Designing a minibinder against a YadA family adhesin

The target is a YadA family autotransporter adhesin from uncultured Sneathia sp.

Target sequence: VKDGEKVITNVANGVKAKDAVNVSQLKAVRTKVEKNTSDIQQLQKDVKEVDKKSDLALGGVANAVAMANLPQVMGDKKFNLAASYGYYGGSHAVAVGFSGTNDNQNFIYKLSGSVNSKGNLAFGIGAGVMLGSVNSKDKRISDLETRLKEQTEKTNRLEKQLEKVMKRLGQN

Starting binder sequence: SDEFEEELRELLGEIFKDVISDEIKAIIKLIVEMFKKMSPEKKEVFLEFLRIIKELKEEFEEEEEEEEEEEN

A model of the two together, with the target as the first chain:
């Protein structure tokens, strides 16, 4: 309070449109304004967090699409190297994969990794068992052994027959 | 930063050197561009993944060489 200034005291809370208001009524409005300001700041922070989660999710789906499209080892190959691309909801991803098998080719595994356009990563690993043989090595080996035995016996018989013929021609 | 990118290119080149195609070159270029946007921690994790892939490739290639020598 400066010299010469007066404070108006003993003012009841205003109710009607032309009533004066007192400092307590103004403080109540100030408190609401301060709360609203704080709420706005918190909402701005929450929106940023939702944006971050959205980018993480969209990028992650793109990673999954890319990794799902990695080809795996097949045929008579022992391993496979692959690369792939995925897109989802404005996000892009690229994946790299390695797939391998054992000597019997009845077990297969895959190791994959992916980067996305939102600056995030994803990785995966999988394994499986190959069932229902179409080209049994054991059956093929058995068939070849049988054929070899048959051809060897035939060759031996032909050699004996040739020896007999050569003996008859050389008798003198 | 440049060291991470240089190692990335080296690893990808070694992993795919025998199977390079226009499609694989395009995918590698995309990997490099996305890698640049990553934090240093994430870059190191991805490089470690590629080192594992390279080691697996080398192990299988060594087994193939041994089998060829035994057959000869």
């Amino acid at each position: 309070v400066k010299d010469g200034e007066k404070v108006i005291t003993n003012v009841a809370n205003g109710v009607k449109a032309k009533d004066a208001v007192n400092v307590s009524q103004l403080k109540a409005v100030r408190t609401k304004v301060e709360k609203n300001t704080s709420d706005i700041q918190q909402l701005q922070k929450d929106v940023k967090e939702v944006d971050k989660k959205s980018d993480l999710a969209l990028g992650g789906v793109a990673n999954a699409v890319a990794m799902a499209n990695l080809p795996q080892v097949m045929g008579d190959k022992k391993f496979n190297l692959a690369a792939s691309y995925g897109y989802y909801g404005g996000s892009h991803a690229v994946a790299v994969g390695f797939s391998g098998t054992n000597d019997n080719q009845n077990f297969i595994y895959k190791l994959s990794g992916s980067v996305n356009s939102k600056g995030n990563l994803a990785f995966g690993i999988g394994a499986g068992v190959m069932l229902g043989s179409v080209n049994s090595k054991d059956k093929r080996i058995s068939d070849l052994e049988t054929r070899l035995k048959e051809q060897t016996e035939k060759t031996n018989r032909l050699e004996k027959q040739l020896e007999k013929v050569m003996k008859r021609l050389g008798q003198n | 930063s440049d060291e991470f990118e240089e190692e990335l290119r080296e690893l990808l080149g070694e992993i795919f050197k025998d199977v390079i195609s226009d499609e694989i070159k395009a995918i590698i270029k995309l990997i490099v561009e996305m890698f640049k946007k990553m934090s240093p921690e994430k870059k190191e994790v991805f490089l470690e993944f590629l080192r594992i892939i390279k080691e697996l490739k080398e192990e299988f290639e060594e087994e193939e060489e041994e089998e060829e020598e035994e057959e000869n």

All structures and binding changes here are computed predictions, and none has been checked by experiment.

What does L56→G + K57→A do in binder helix 3, where L56 rests on target F98 and K57 on target L81?

Result: The design ranks far lower than the parent sequence (the best design so far), which is kept. A57 still meets L81, but G56 hardly reaches F98. Glycine probably both uncovers that ring and loosens the helix.

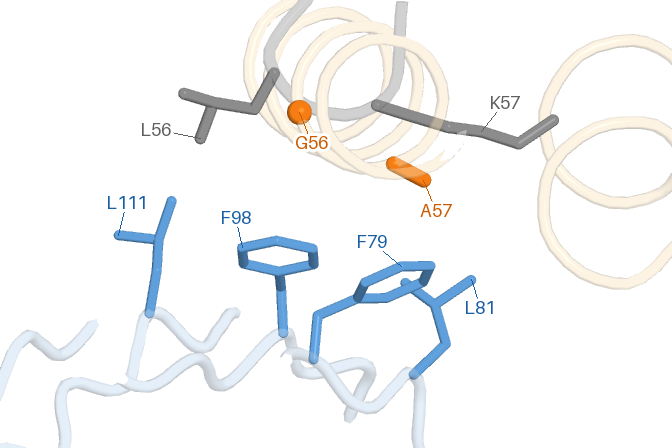
L56→G + K57→A near target L81 and F98, with old side chains gray, new ones orange and target residues blue. Each close-up shows one of several predicted models, with close polar atoms joined by dashes; the text goes by what most predictions agree on, which may be fewer bonds.

What about F46→V + E67→V in helix 3? F46 lies against target V115 and L121, while E67 forms a salt bridge with target K78 but sits near the like-charged D103.

Result: This is expected to be a much weaker binder, and it cannot be placed reliably on the target. Valine may be too short at 46, and it cannot form a salt bridge at 67.

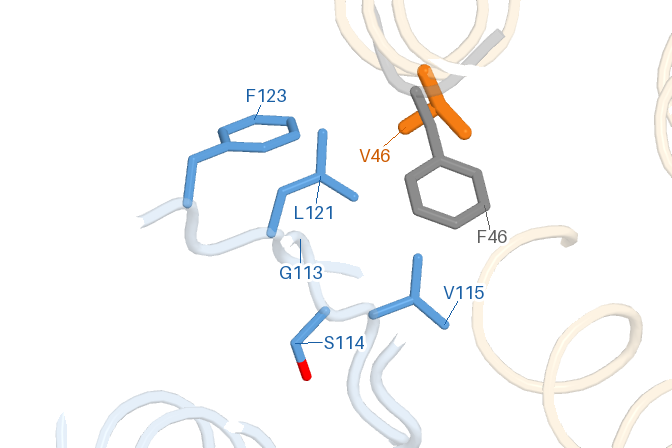
F46→V, overlaid on the parent pose, with target V115, L121 and F123.

How does V45→G + I53→M + L56→F fare in helix 3? V45 touches target L121 and F123, I53 touches F98 and L111, and L56 touches F98.

Result: It ranks lower. M53 trades L111 for L81, V96 and G97, and F56 adds Y109, but G45 loses L121 and only grazes F123. The new contacts may not make up for that bare spot.

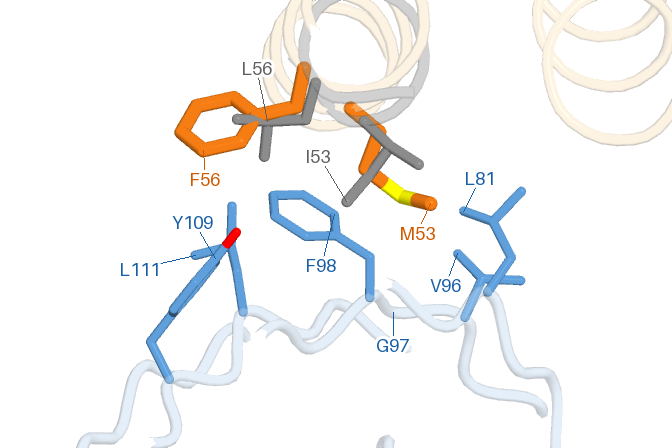
I53→M + L56→F with target L81, V96, F98 and Y109.

What follows from F16→M + I31→L + E61→P, one in each helix? F16 covers target L81, A82 and V96, I31 meets V94, and E61 just brushes F79.

Result: Predicted binding is about the same, so the parent sequence stays. L31 keeps V94, M16 retains only faint contacts, P61 has no stable partner, and binder E67 loses its salt bridge. The contacts do not explain why this costs so little.

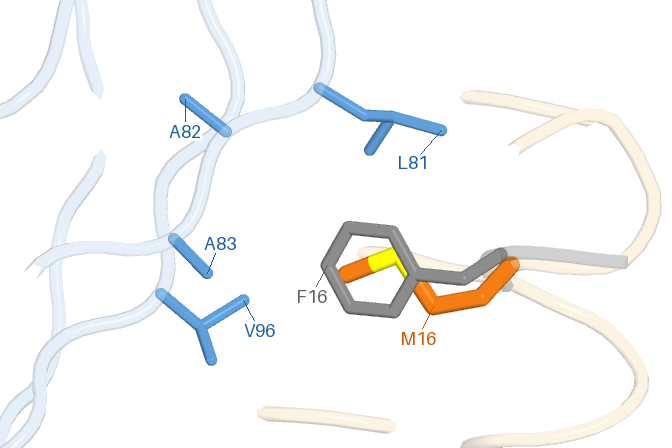
F16→M with target L81, A82 and V96.

And F16→I + M34→S + I53→M? Besides F16 on target L81, A82 and V96 and I53 on F98 and L111, this alters M34 of helix 2, which spans target H92 to V94 and V115 to S117.

Result: The combination is predicted to diminish binding sharply, leaving no dependable structure of the complex. A small, polar serine probably cannot bridge two strands as methionine does, though the other substitutions may contribute.

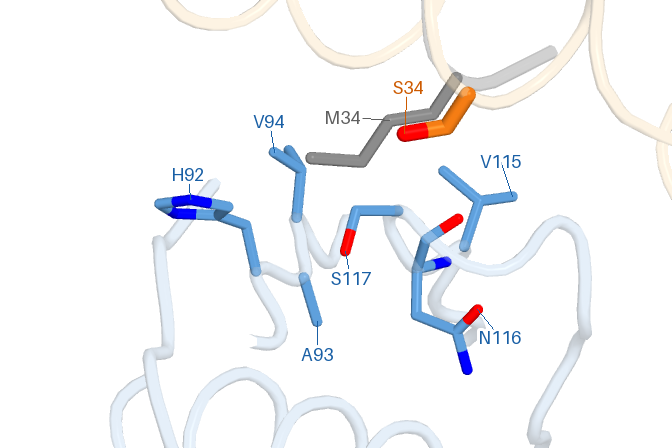
M34→S with target H92, V94 and V115.

What happens with K42→R + L56→F in helix 3? K42 hydrogen-bonds to target N120 and leans on L121, and L56 sits against F98.

Result: A weaker binder is expected. R42 keeps both partners and adds a hydrogen bond to the G119 backbone, and F56 stays on F98, but binder F16 slips off target L81. The new hydrogen bond evidently does not ensure a gain.

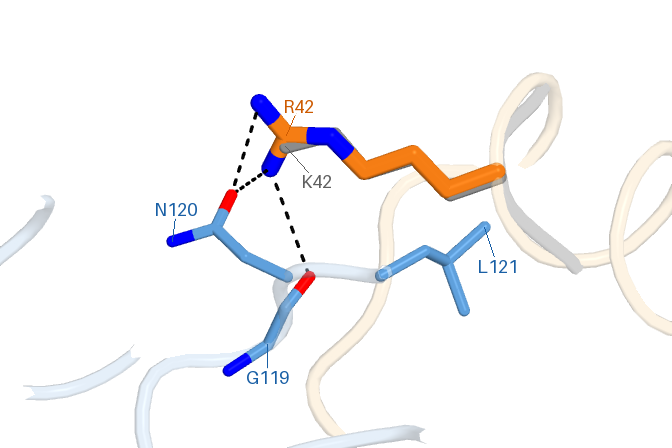
K42→R with target G119, N120 and L121.

What does M38→L + F46→W do? M38, in the loop before helix 3, touches target V115, G119 and L121, and F46 shares V115 and L121.

Result: The pair is predicted to boost binding, and this design becomes the parent sequence. L38 adds N120, and W46 extends to V96, G113, S114 and F123, although binder F16 loses its contacts. The broad ring plausibly fills the space above the side-chain-free G113, but either substitution could supply the gain.

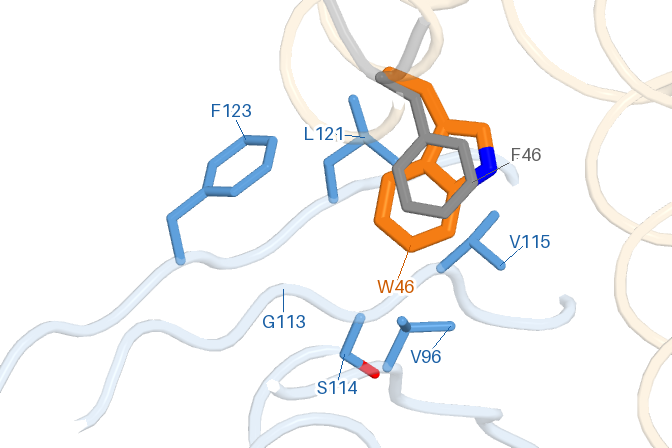
F46→W with target V96, G113, V115, L121 and F123.

How does I27→A + W46→L + F60→Y compare? I27 in helix 2 touches target A83, W46 covers the patch around G113 and V115, and F60 in helix 3 meets K78, F79 and F98.

Result: It ranks far lower, and its placement is uncertain. Shrinking both 27 and 46 likely removes too much nonpolar surface.

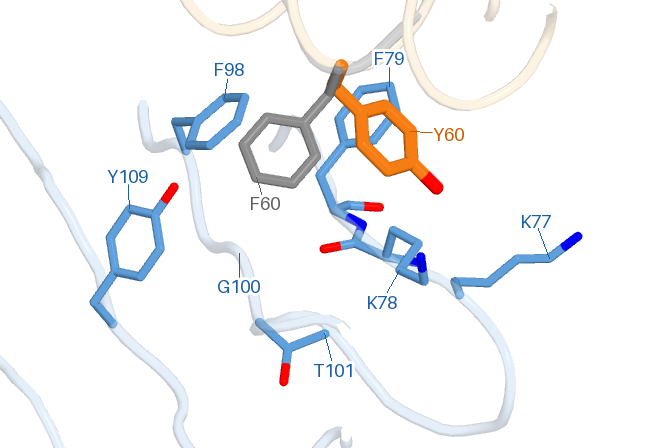
F60→Y, overlaid on the parent pose, with target K78, F79 and F98.

What about I53→Y + E64→N in helix 3, where I53 contacts target L111 and E64 skims K78 and F79?

Result: Predicted binding is greatly diminished, and no trustworthy arrangement emerges. Tyrosine may be too bulky at 53, while N64 gives up a negative charge near K78.

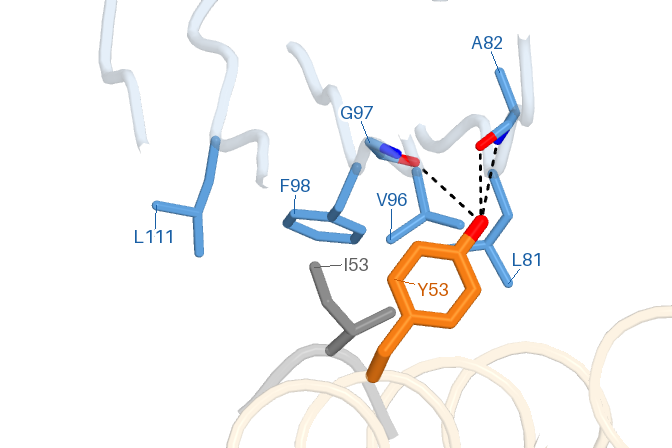
I53→Y with target L81, V96, F98 and L111.

Where does I15→N + I27→H + E64→D lead? I15 in helix 1 lies on target L81, I27 lies on A83, and E64 is at the fringe of K78 and F79.

Result: The design is expected to be a far weaker binder. D64 makes a salt bridge with K78, but N15 lets go of the target and H27 only brushes Y85. Polar side chains probably suit these nonpolar spots poorly.

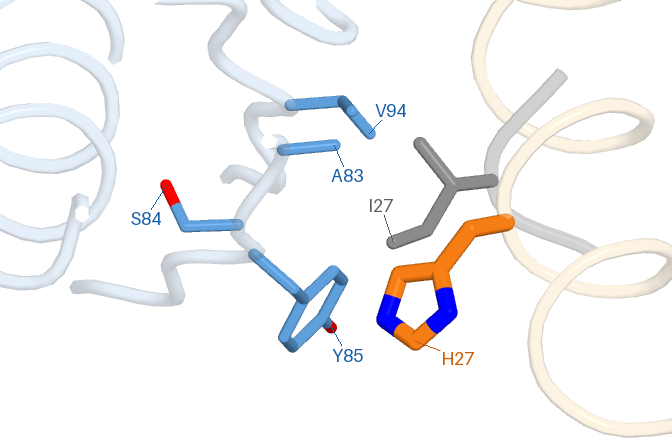
I27→H with target A83, Y85 and V94.

What is the effect of L30→H + L50→T + E67→N? L30 in helix 2 rests on target Y85 and V94, L50 in helix 3 grazes V96, and E67 pairs with K78.

Result: This one ranks lower. None of the new residues holds a lasting contact, and binder L11 and E14 move against target L81. Losing the leucines' nonpolar cover may let the binder shift.

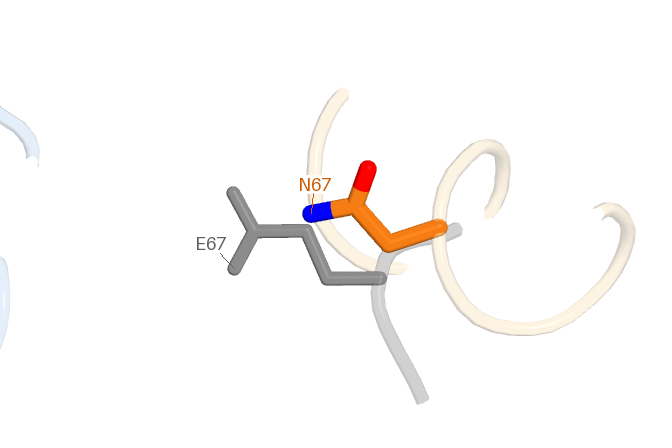
E67→N, with the old binder overlaid on the new pose and no target residue close enough to draw.

How does W46→Y + L56→R + E64→D fare? W46 reaches from target V96 to F123, L56 sits on F98, and E64 lightly touches K78 and F79.

Result: Together they are predicted to diminish binding greatly. Y46 only skims V96 and V115, R56 finds no stable partner, and D64 merely grazes K78. A hydroxyl and a positive charge likely fit badly on these hydrophobic patches.

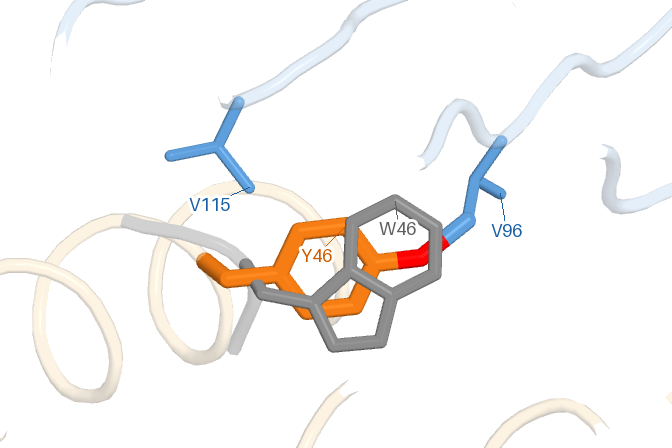
W46→Y, with the old binder overlaid on the new pose, beside target V96 and V115.

What does F49→M + F60→Y + E61→P do in helix 3? F49 covers target V96, L111 to G113 and F123, F60 meets K78, F79 and F98, and E61 brushes F79.

Result: It ranks far lower, with no reliable docking. E61→P appeared earlier in a neutral design, so suspicion falls more on losing the flat F49 ring, though nothing isolates it.

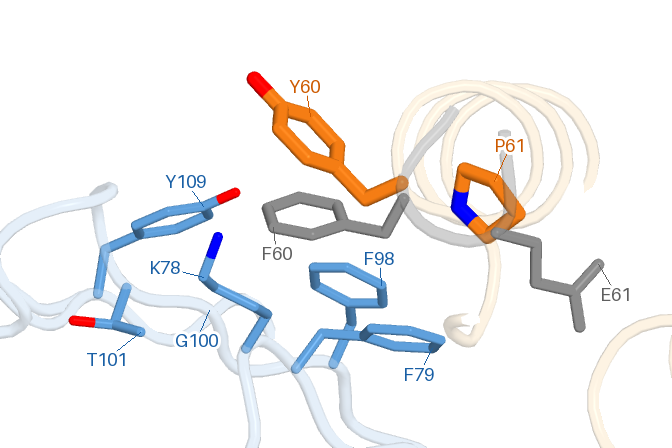
F60→Y + E61→P, overlaid on the parent pose, with target K78, F79 and F98.

And W46→R + L50→F + K57→W? W46 occupies the patch around target G113 and V115, L50 grazes V96, and K57 leans on L81.

Result: A much weaker binder is expected, and its position on the target is unresolved. Arginine would put a charge on a nonpolar surface, and the two added rings may crowd the interface.

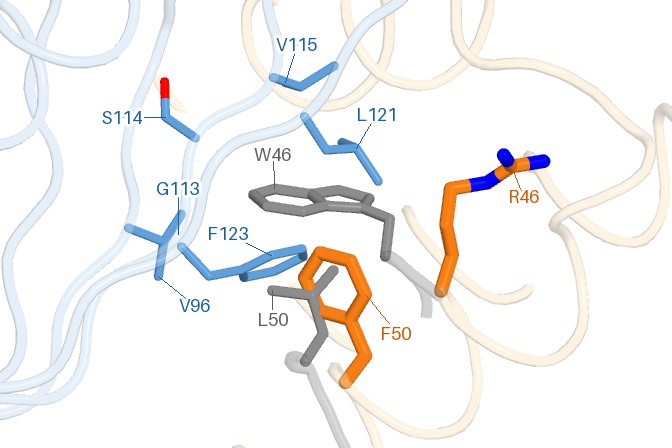
W46→R + L50→F, overlaid on the parent pose, with target V96, V115 and F123.

What comes of I27→Y + I31→A + F60→Y? I27 touches target A83, I31 touches V94, and F60 touches K78, F79 and F98.

Result: This design is expected to be a stronger binder and becomes the parent sequence. Y27 stretches along A83, S84 and Y85, A31 keeps V94, and Y60 gives up F98. Binder F16 settles onto target L81, A82 and A83. A larger 27 and smaller 31 may seat helix 2 better, but the credit cannot be divided.

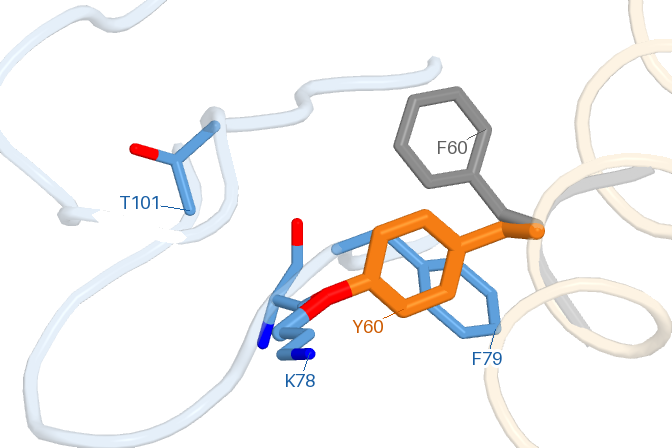
F60→Y, with the old binder overlaid on the new pose, beside target K78, F79 and T101.

How does A31→R + V45→A + Y60→F compare? A31 faces target V94, V45 meets L121 and F123, and Y60 meets K78 and F79.

Result: It ranks far lower and has no well-defined binding mode. A long, charged arginine probably fits poorly against V94, and alanine offers L121 and F123 less cover.

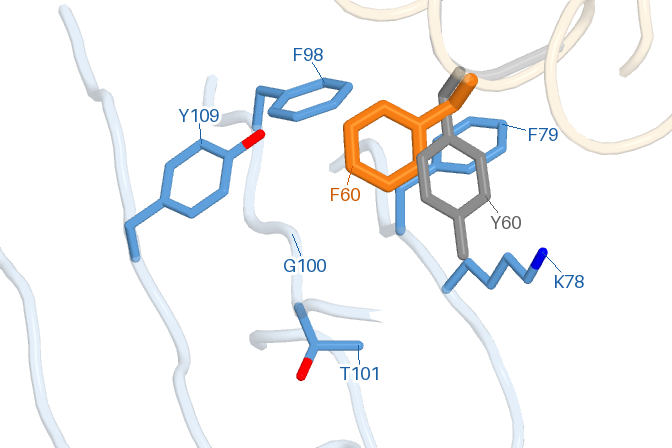
Y60→F with target K78, F79 and F98.

What happens with W46→F + Y60→F, given that W46 spans target V96, G113 to V115, L121 and F123, and Y60 touches K78 and F79?

Result: Predicted binding is essentially unchanged, and the parent sequence stays. F46 retreats to V115 and L121, while F60 regains F98. Unless these effects cancel, the earlier gains may owe more to the substitutions at 38, 27 and 31.

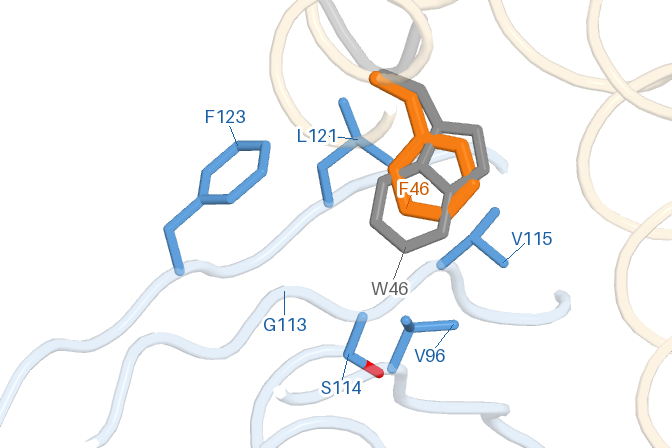
W46→F with target V96, G113, V115, L121 and F123.

The best design overall carries I27→Y + I31→A + M38→L + F46→W + F60→Y. It ranks far higher than the starting binder, and its interface is predicted with confidence.

Final binder sequence: SDEFEEELRELLGEIFKDVISDEIKAYIKLAVEMFKKLSPEKKEVWLEFLRIIKELKEEYEEEEEEEEEEEN

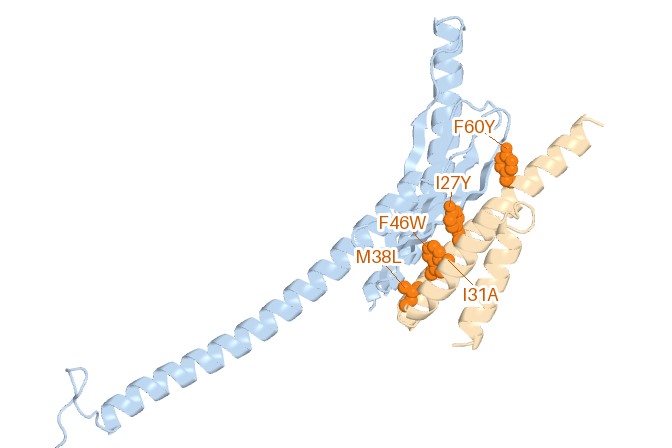
The final complex, with the target pale blue, the binder pale orange and the changed side chains as orange spheres.

What does this target want from a binder? The predictions favor broad, mostly nonpolar cover of its strands, though every design changes several residues, so single-position preferences are inferences. At the center, they favor tryptophan or phenylalanine at binder 46 and phenylalanine at 49, over target V96, G113, V115 and F123. Around these sit binder M34, L38 and V45, covering target V94, V115 and L121, and I53 and L56, covering F98 and L111. Along target L81 to Y85 and V94, the favored set is binder I15, Y27, L30 and A31. Either phenylalanine or tyrosine appears to serve at 60, beside target K78 and F79.

The predictions disfavor glycine at 45 or 56, small replacements at 34 or 46, and polar or charged groups on the hydrophobic patches, including tyrosine at 46. Extra bulk at 53 or 56 also appears only in designs that rank lower. At the rim, binder K42 hydrogen-bonds to target N120 and E67 pairs with K78, but added polar contacts there do not rescue designs that lose nonpolar packing.